User: How does a small helical binder grip a surface where nonpolar patches lie among charged side chains and exposed loop backbone? The target is molybdenum cofactor guanylyltransferase from Helicobacter pylori.

Target: MKNPIIDNIPCVLLAGGKSSRFITNNIQTNKALMPLKSYSSLLEYQYTRLLKLFKKVIISTKKSYELNAPYLLEKESDLFSPLFGIHNAFLTLQTPYIFFIPIDTPLVSFESIKALCGIKNFSVTYAKSPTKEHYLISLWHQNTLNALIYALKTQNYRLSDLVKNTSSVAINFDKEEEFLNLNTLKDYELAVQILKKRANG

Starting minibinder: SVENMSLSEIIEKAEELVKEGKKRKAAGDPKRKDYLKREYKKYEGNEQISLILLMLILGDDSVDLFMKFLKSKQ

Backbone model:
């Protein structure tokens, strides 16, 4: 029997932020295109695995990718804030709830995502690990739209301020490793180790 | 030095390591992991080579894809 699919909440994979690239040994690279777990790119890995859980997965990004997937194209800008992608997603999809997850958090488990998507009736239901809040691993209700417009208008891109001023809730998770952000090749190295450990047991 | 290798030097060394690692795995070489761990320590100052060596030690299927990724940056 296959696992139940979340069919009433689209997942938006956030791939348009400043952390979409980094420099290592004089090599500029788009982390979205780095291979992971037998996939040719991090983007393909995240998209493909999330489709095992969500009926609809859409990639929010500022640039074109060759992966055959639905895209929400963000306006090109020197400003790097995930709030632009979140706002664009609600304007375009016009749905009560959207689950957001960044491309650079490939270790978030299906169990954690299901837990977040199961806690409705809040503006933002977001993940909290032992060390910090992960506001971008989160279920958002469309009632955040006025707060999003206000944040963008006032150029206050702090997600903590938006969450503080809405009816939002943190869900506590015990395993810090799920929330590893891939910002460096050392982070990538650690992700490879974690994924291998999960495959073995 | 290991930290200052050019991209072409990194690719050349990584190809050598991947070829040798796969050769030893196919042969069932009991010293394969010891060889790879020594190279891992030697190259710990080079992020790309150390990642490839870790993939070889762990038997990670991504090693060939990462080699293709590196070569695409030449």
């Amino acid at each position: 029997m296959k696992n139940p699919i979340i069919d009433n909440i689209p997942c938006v994979l956030l791939a348009g932020g400043k952390s979409s690239r980094f420099i290592t040994n004089n090599i500029q690279t788009n982390k979205a295109l780095m291979p992971l777990k037998s996939y040719s790119s991090l983007l393909e890995y995240q998209y493909t695995r999330l489709l095992k859980l969500f009926k609809k997965v859409i990639i929010s990004t500022k640039k074109s990718y060759e992966l055959n997937a639905p895209y929400l194209l963000e306006k090109e800008s020197d400003l790097f804030s995930p709030l632009f992608g979140i706002h664009n997603a609600f304007l375009t999809l016009q749905t009560p709830y959207i689950f957001f997850i960044p491309i650079d958090t490939p270790l978030v488990s299906f169990e954690s995502i299901k837990a977040l998507c199961g806690i409705k009736n809040f503006s933002v239901t977001y993940a909290k690990s032992p060390t910090k809040e992960h506001y971008l691993i989160s279920l958002w209700h469309q009632n955040t739209l006025n707060a999003l417009i206000y944040a963008l208008k006032t150029q206050n891109y702090r997600l903590s301020d938006l969450v503080k001023n809405t009816s939002s809730v943190a869900i506590n998770f015990d395993k810090e490793e799920e929330f590893l952000n891939l910002n460096t090749l050392k982070d990538y190295e650690l992700a490879v180790q974690i994924l291998k450990k999960r495959a073995n047991g | 030095s290991v930290e200052n290798m050019s991209l072409s030097e990194i690719i050349e060394k990584a190809e050598e390591l991947v070829k040798e690692g796969k050769k030893r795995k196919a042969a069932g070489d009991p010293k394969r992991k010891d060889y790879l761990k020594r190279e891992y320590k030697k190259y710990e100052g080079n992020e790309q080579i150390s990642l490839i060596l870790l993939m070889l030690i762990l038997g990670d299927d991504s090693v060939d894809l990462f080699m293709k990724f590196l070569k695409s940056k030449q």

Advisor: It has to cover those patches while giving partners to the polar groups it takes out of water. The binder's third helix lies along the target helix running from Leu185 to Lys196, and its fourth covers the target stretch from Leu33 to Ser40. All structures and binding changes here are computational predictions, not observations.

User: What does L7Y do in the binder's first helix?

Advisor: It is expected to leave affinity about the same. Leu7 rests against target Ile27, whereas tyrosine meets target Asn25 instead, apparently an even trade. The starting design remains the incumbent, the best so far and the basis for the next mutant.

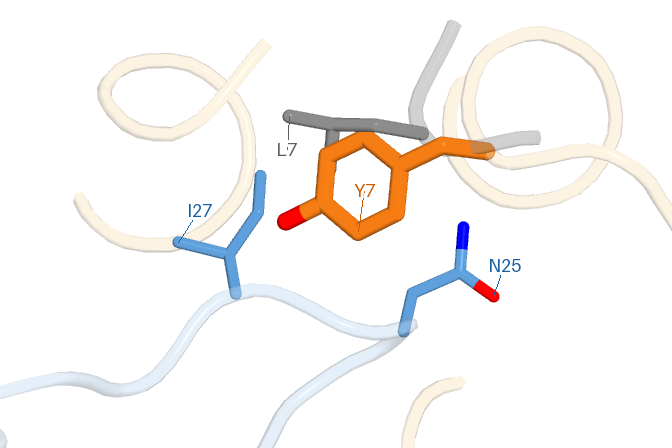
L7Y beside target Asn25 and Ile27, with the old side chain gray, the new one orange and target residues blue. Here and below, any dashes link polar atoms that lie close in one sampled model; the text goes by what most predictions agree on, which may be fewer bonds.

User: What about Y35F, L54T, G59E and L65P together?

Advisor: This mutant is expected to enhance affinity and becomes the incumbent. In helix 3, Thr54 keeps leucine's contacts with target Glu189 and Gln193 and adds a hydrogen bond to Glu189. In helix 4, Pro65 retains target Pro35 but gives up Ser38, Tyr39 and Ser40. Binder position 35 in helix 2 still makes no lasting contact, and loop position 59 still only grazes target Lys196. The new hydrogen bond may help, but no single edit can take the credit.

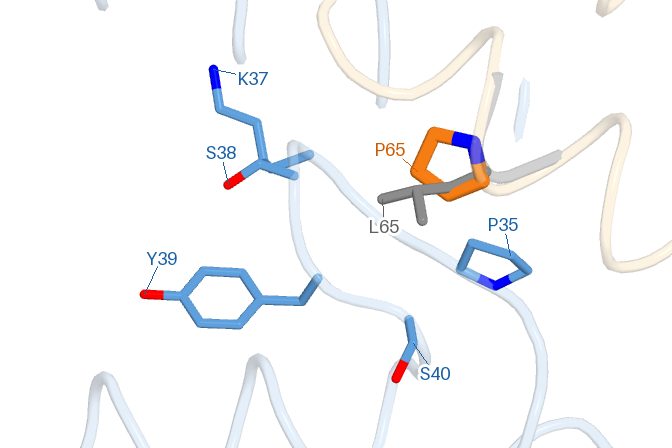
L65P beside target Pro35, Ser38, Tyr39 and Ser40.

User: And Y40K, S50P, M55F and K73Q?

Advisor: Together they are expected to reduce affinity, so the incumbent stays. Lys40 in helix 2 replaces tyrosine's hydrogen bond to target Glu189 with a salt bridge, and Phe55 meets target Val192 as methionine does. Gln73 loses lysine's contact with target Ile27. Binder position 50 hardly reaches the target either way, but proline lacks a backbone NH and may disturb helix 3, whose Glu47 and Leu58 lose contact with target Leu185 and Val192, respectively. The individual effects cannot be separated.

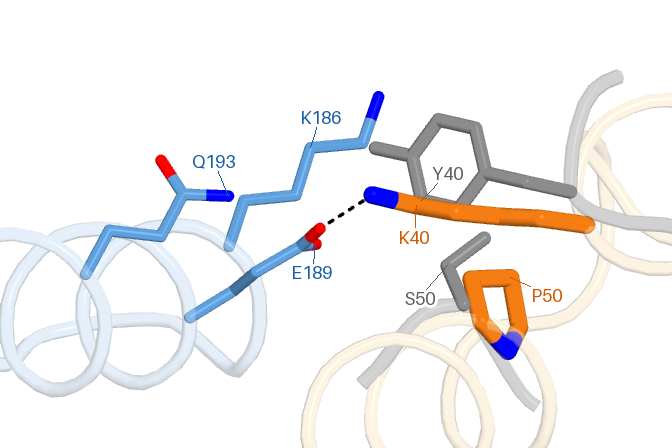
Y40K and S50P near target Lys186, Glu189 and Gln193.

User: How does T54R fare?

Advisor: It is expected to reduce affinity sharply and is dropped. Thr54 hydrogen-bonds to target Glu189 and sits against Gln193, while the mutant has no reliably predicted binding arrangement. Arginine could in principle pair with glutamate, but it may be too long for a space that accepts leucine or threonine.

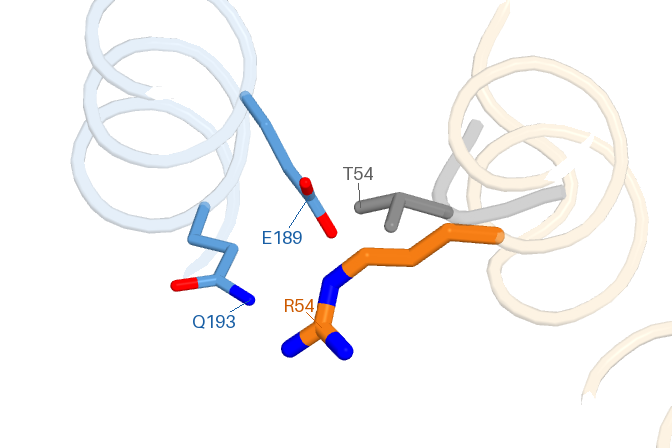
T54R beside target Glu189 and Gln193.

User: What about D60A, in the loop before helix 4?

Advisor: A large reduction in affinity is expected, so Asp60 stays. It touches target Val192, and with alanine the binder cannot be placed with confidence. That contact hardly explains so large an effect; perhaps aspartate helps shape the binder's loop.

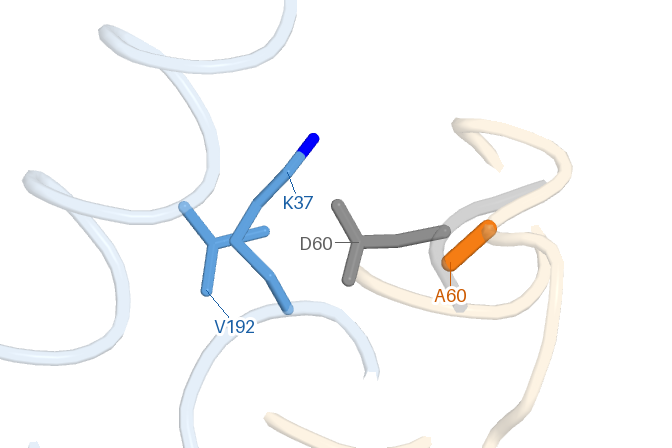
D60A laid onto the incumbent's pose, near target Lys37 and Val192.

User: And L51K, in helix 3?

Advisor: This edit is expected to reduce affinity greatly and is not kept. Leu51 nestles against target Tyr188 and Glu189, whereas lysine yields no dependable model of the complex. Burying its charge probably costs more than the nearby glutamate can repay.

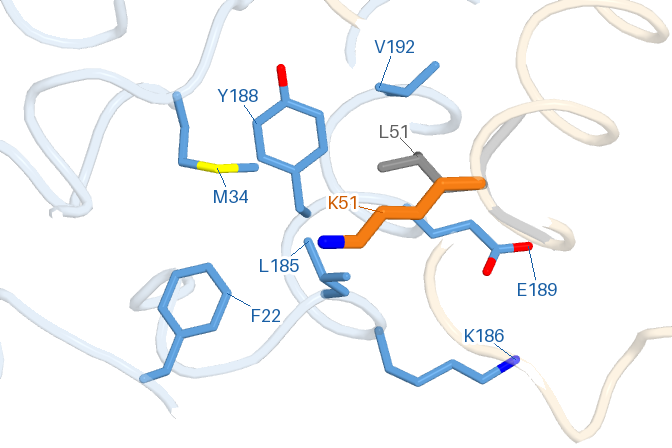
L51K laid onto the incumbent's pose, among target Met34, Leu185, Tyr188, Glu189 and Val192.

User: What happens with Q48W, a turn earlier?

Advisor: It is expected to enhance affinity greatly, giving a new incumbent. Gln48 hydrogen-bonds to target Thr24 and Asn25 and touches Leu185. Tryptophan bonds to the Thr24 backbone and spreads across target Thr24, Asn25, Ile27, Met34 and Leu185. Its broad ring and NH donor seem well suited to this partly nonpolar, partly polar patch. Elsewhere, binder Lys73 gains a bond to the backbone of target Gln28, while binder Phe66 loses target Met34.

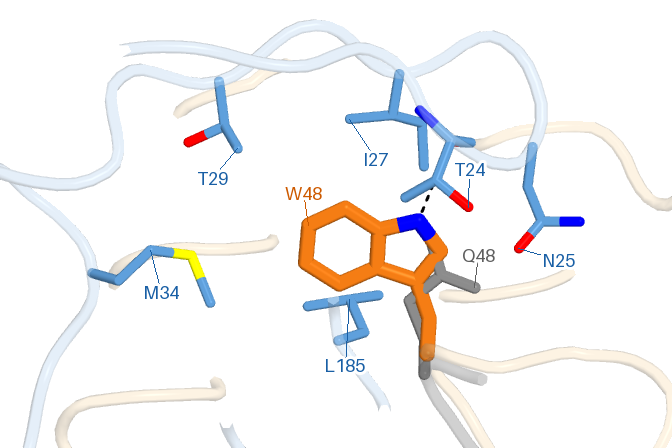
Q48W among target Thr24, Asn25, Ile27, Met34 and Leu185.

User: And E47G, next door?

Advisor: Enhanced affinity is expected, and the edit is carried forward. Glu47 hydrogen-bonds to target Thr24 and lies against Leu185 and Lys186. Glycine gives these up, but its backbone bonds to target Asn25. Binder Ser50 also gains a bond to target Glu189, although binder Thr54 packs less closely. Removing the side chain may let the helix settle differently.

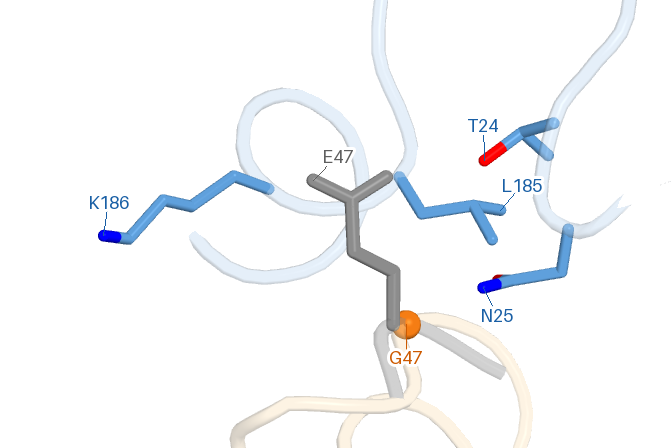
E47G near target Thr24, Asn25, Leu185 and Lys186.

User: What do W48K and E59D do?

Advisor: The pair is expected to reduce affinity severely, leaving the incumbent in place. There, Trp48 spans target residues from Thr24 to Met34 as well as Leu185, and the Glu59 backbone bonds to target Lys196. No trustworthy pose emerges for the mutant. Trading the ring for a flexible, charged chain is the likelier cause, though neither edit is isolated.

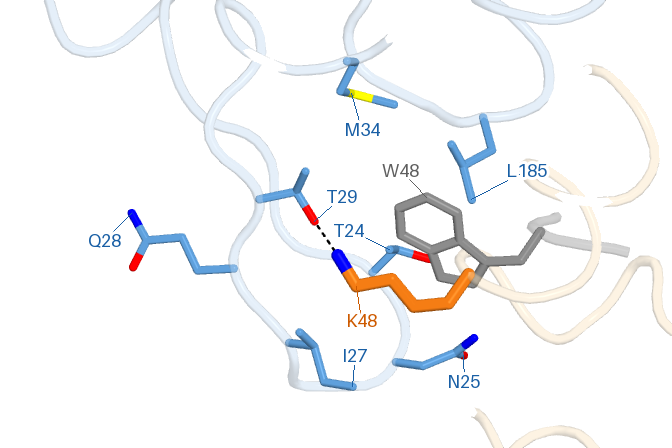
W48K among target Thr24, Ile27, Thr29, Met34 and Leu185.

User: How about S62T and P65L, in helix 4?

Advisor: They are expected to enhance affinity, and both enter the incumbent. Ser62 bonds to the backbone of target Lys37 and Ser38; threonine keeps the Ser38 bond and, with an extra methyl group, meets target Pro35 and Leu36. Restored Leu65 reaches past target Pro35 to Ser38 and Tyr39. Binder Asp61 now bonds to target Ser38 and binder Phe66 regains target Met34, while binder Asp60 leaves target Val192. Fuller packing and a more regular helix could both contribute.

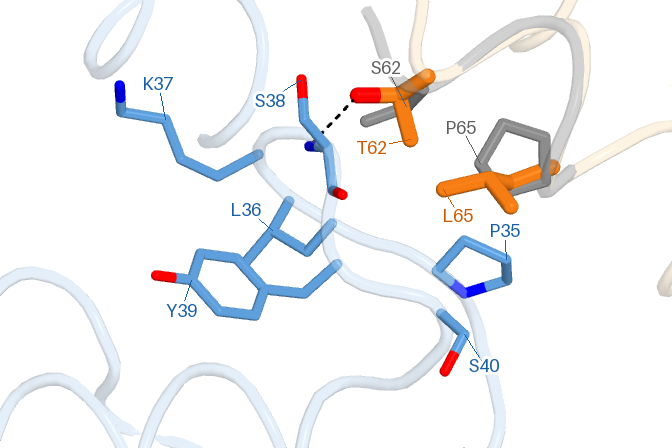
S62T and P65L along target Pro35 through Ser40.

User: What does Y40A do?

Advisor: Expected affinity is essentially unchanged, and the incumbent keeps Tyr40. Tyrosine hydrogen-bonds to target Lys186 and Glu189, while alanine makes no persistent contact. Those bonds may be worth little because water can replace them.

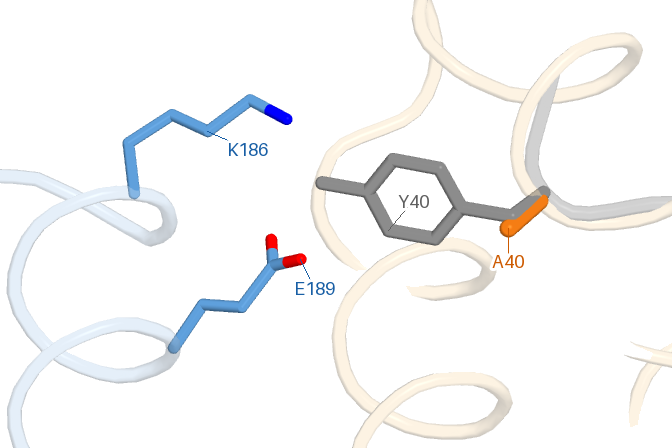
Y40A near target Lys186 and Glu189.

User: And L51G with L58F, both in helix 3?

Advisor: This mutant is expected to reduce affinity greatly and is set aside. In the incumbent, Leu51 meets target Tyr188 and Glu189, and Leu58 meets target Val192, Gln193 and Lys196. In the mutant, the binder shifts and neither position holds a stable contact. Glycine could leave a cavity and loosen the helix, but this pair alone cannot assign blame.

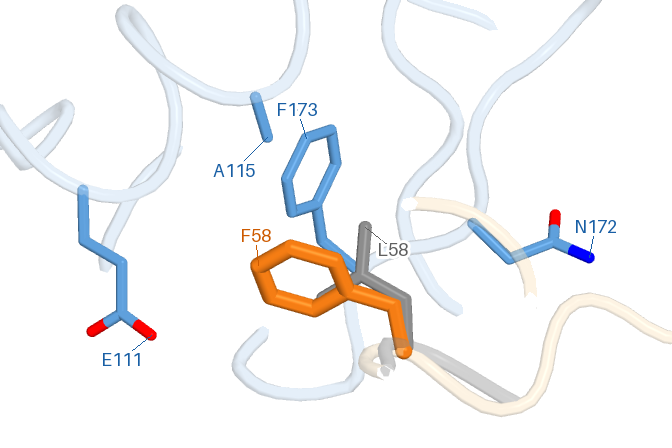
L58F with the old binder laid onto the new pose, showing target Glu111, Ala115, Asn172 and Phe173.

User: What about L58F alone?

Advisor: Affinity is expected to hold steady, so the incumbent stands. Phe58 keeps target Gln193 and Lys196 but loses Val192 and the backbone bond to Lys196, which binder Thr54 and Glu59 respectively pick up. This tolerance points to L51G, alone or in combination, as the previous mutant's problem.

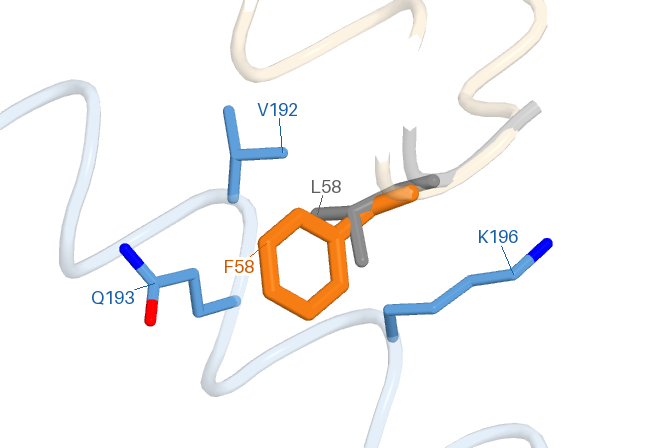
L58F beside target Val192, Gln193 and Lys196.

User: How do G47E and T54N fare?

Advisor: Reduced affinity is expected, and neither is kept. Glu47 recovers target Thr24, Leu185 and Lys186. Where Thr54 bonds to target Glu189, Asn54 bonds to that residue's backbone and to target Gln193. However, binder Trp48 loses target Met34, binder Leu51 loses target Tyr188, and binder Ser50 loses its bond to Glu189. The added polar contacts seem not to repay these losses. That fits the earlier preference for Gly47, though asparagine's share is unknown.

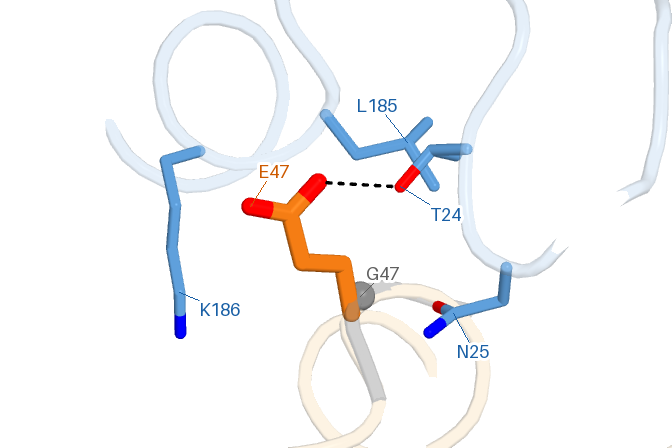
G47E near target Thr24, Asn25, Leu185 and Lys186.

User: And L51Y with L65F?

Advisor: They are expected to reduce affinity steeply, so both leucines stay. Tyr51 keeps target Tyr188 and Glu189, adds Val192 and bonds to the Pro35 backbone, while Phe65 adds target Ser40. Yet binder Met55, Leu58 and Asp61 lose contacts with target Val192, Lys196 and Ser38, respectively. Either larger ring might be propping the interface open.

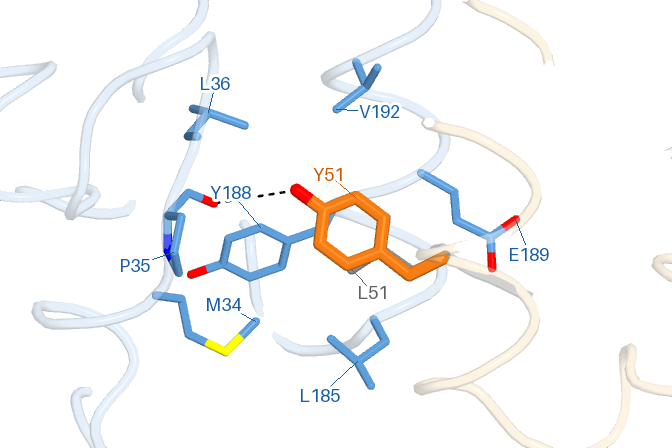
L51Y among target Pro35, Tyr188, Glu189 and Val192.

User: Which design is best overall?

Advisor: The incumbent carrying Y35F, E47G, Q48W, L54T, G59E and S62T. Together these edits are expected to enhance affinity greatly over the start, and the interface is modelled with confidence.

Final design: SVENMSLSEIIEKAEELVKEGKKRKAAGDPKRKDFLKREYKKYEGNGWISLILTMLILEDDTVDLFMKFLKSKQ

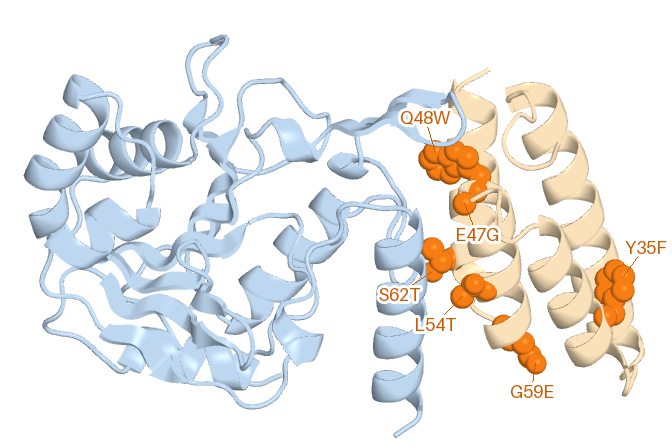
The whole final complex, with the target pale blue, the binder pale orange and side chains that differ from the start as orange spheres.

User: What does this target want from a binder?

Advisor: On binder helix 3, the predictions favor tryptophan at 48 to bridge target Ile27, Met34 and Leu185, glycine beside it at 47, and leucine at 51 against target Tyr188. Compact threonine at 54 suits target Glu189, and position 58 accepts leucine or phenylalanine. On helix 4, they favor Thr62 and Leu65 together around target Pro35, alongside Phe66 and Phe69, which no edit probes. Binder Asp60 is worth keeping despite its sparse contact, whereas the hydrogen bonds of Tyr40 appear dispensable.

The predictions disfavor long, positively charged side chains at binder positions 51 and 54. With less certainty, because the edits come in groups, they also argue against lysine at 48, proline at 50, and glycine or tyrosine at 51.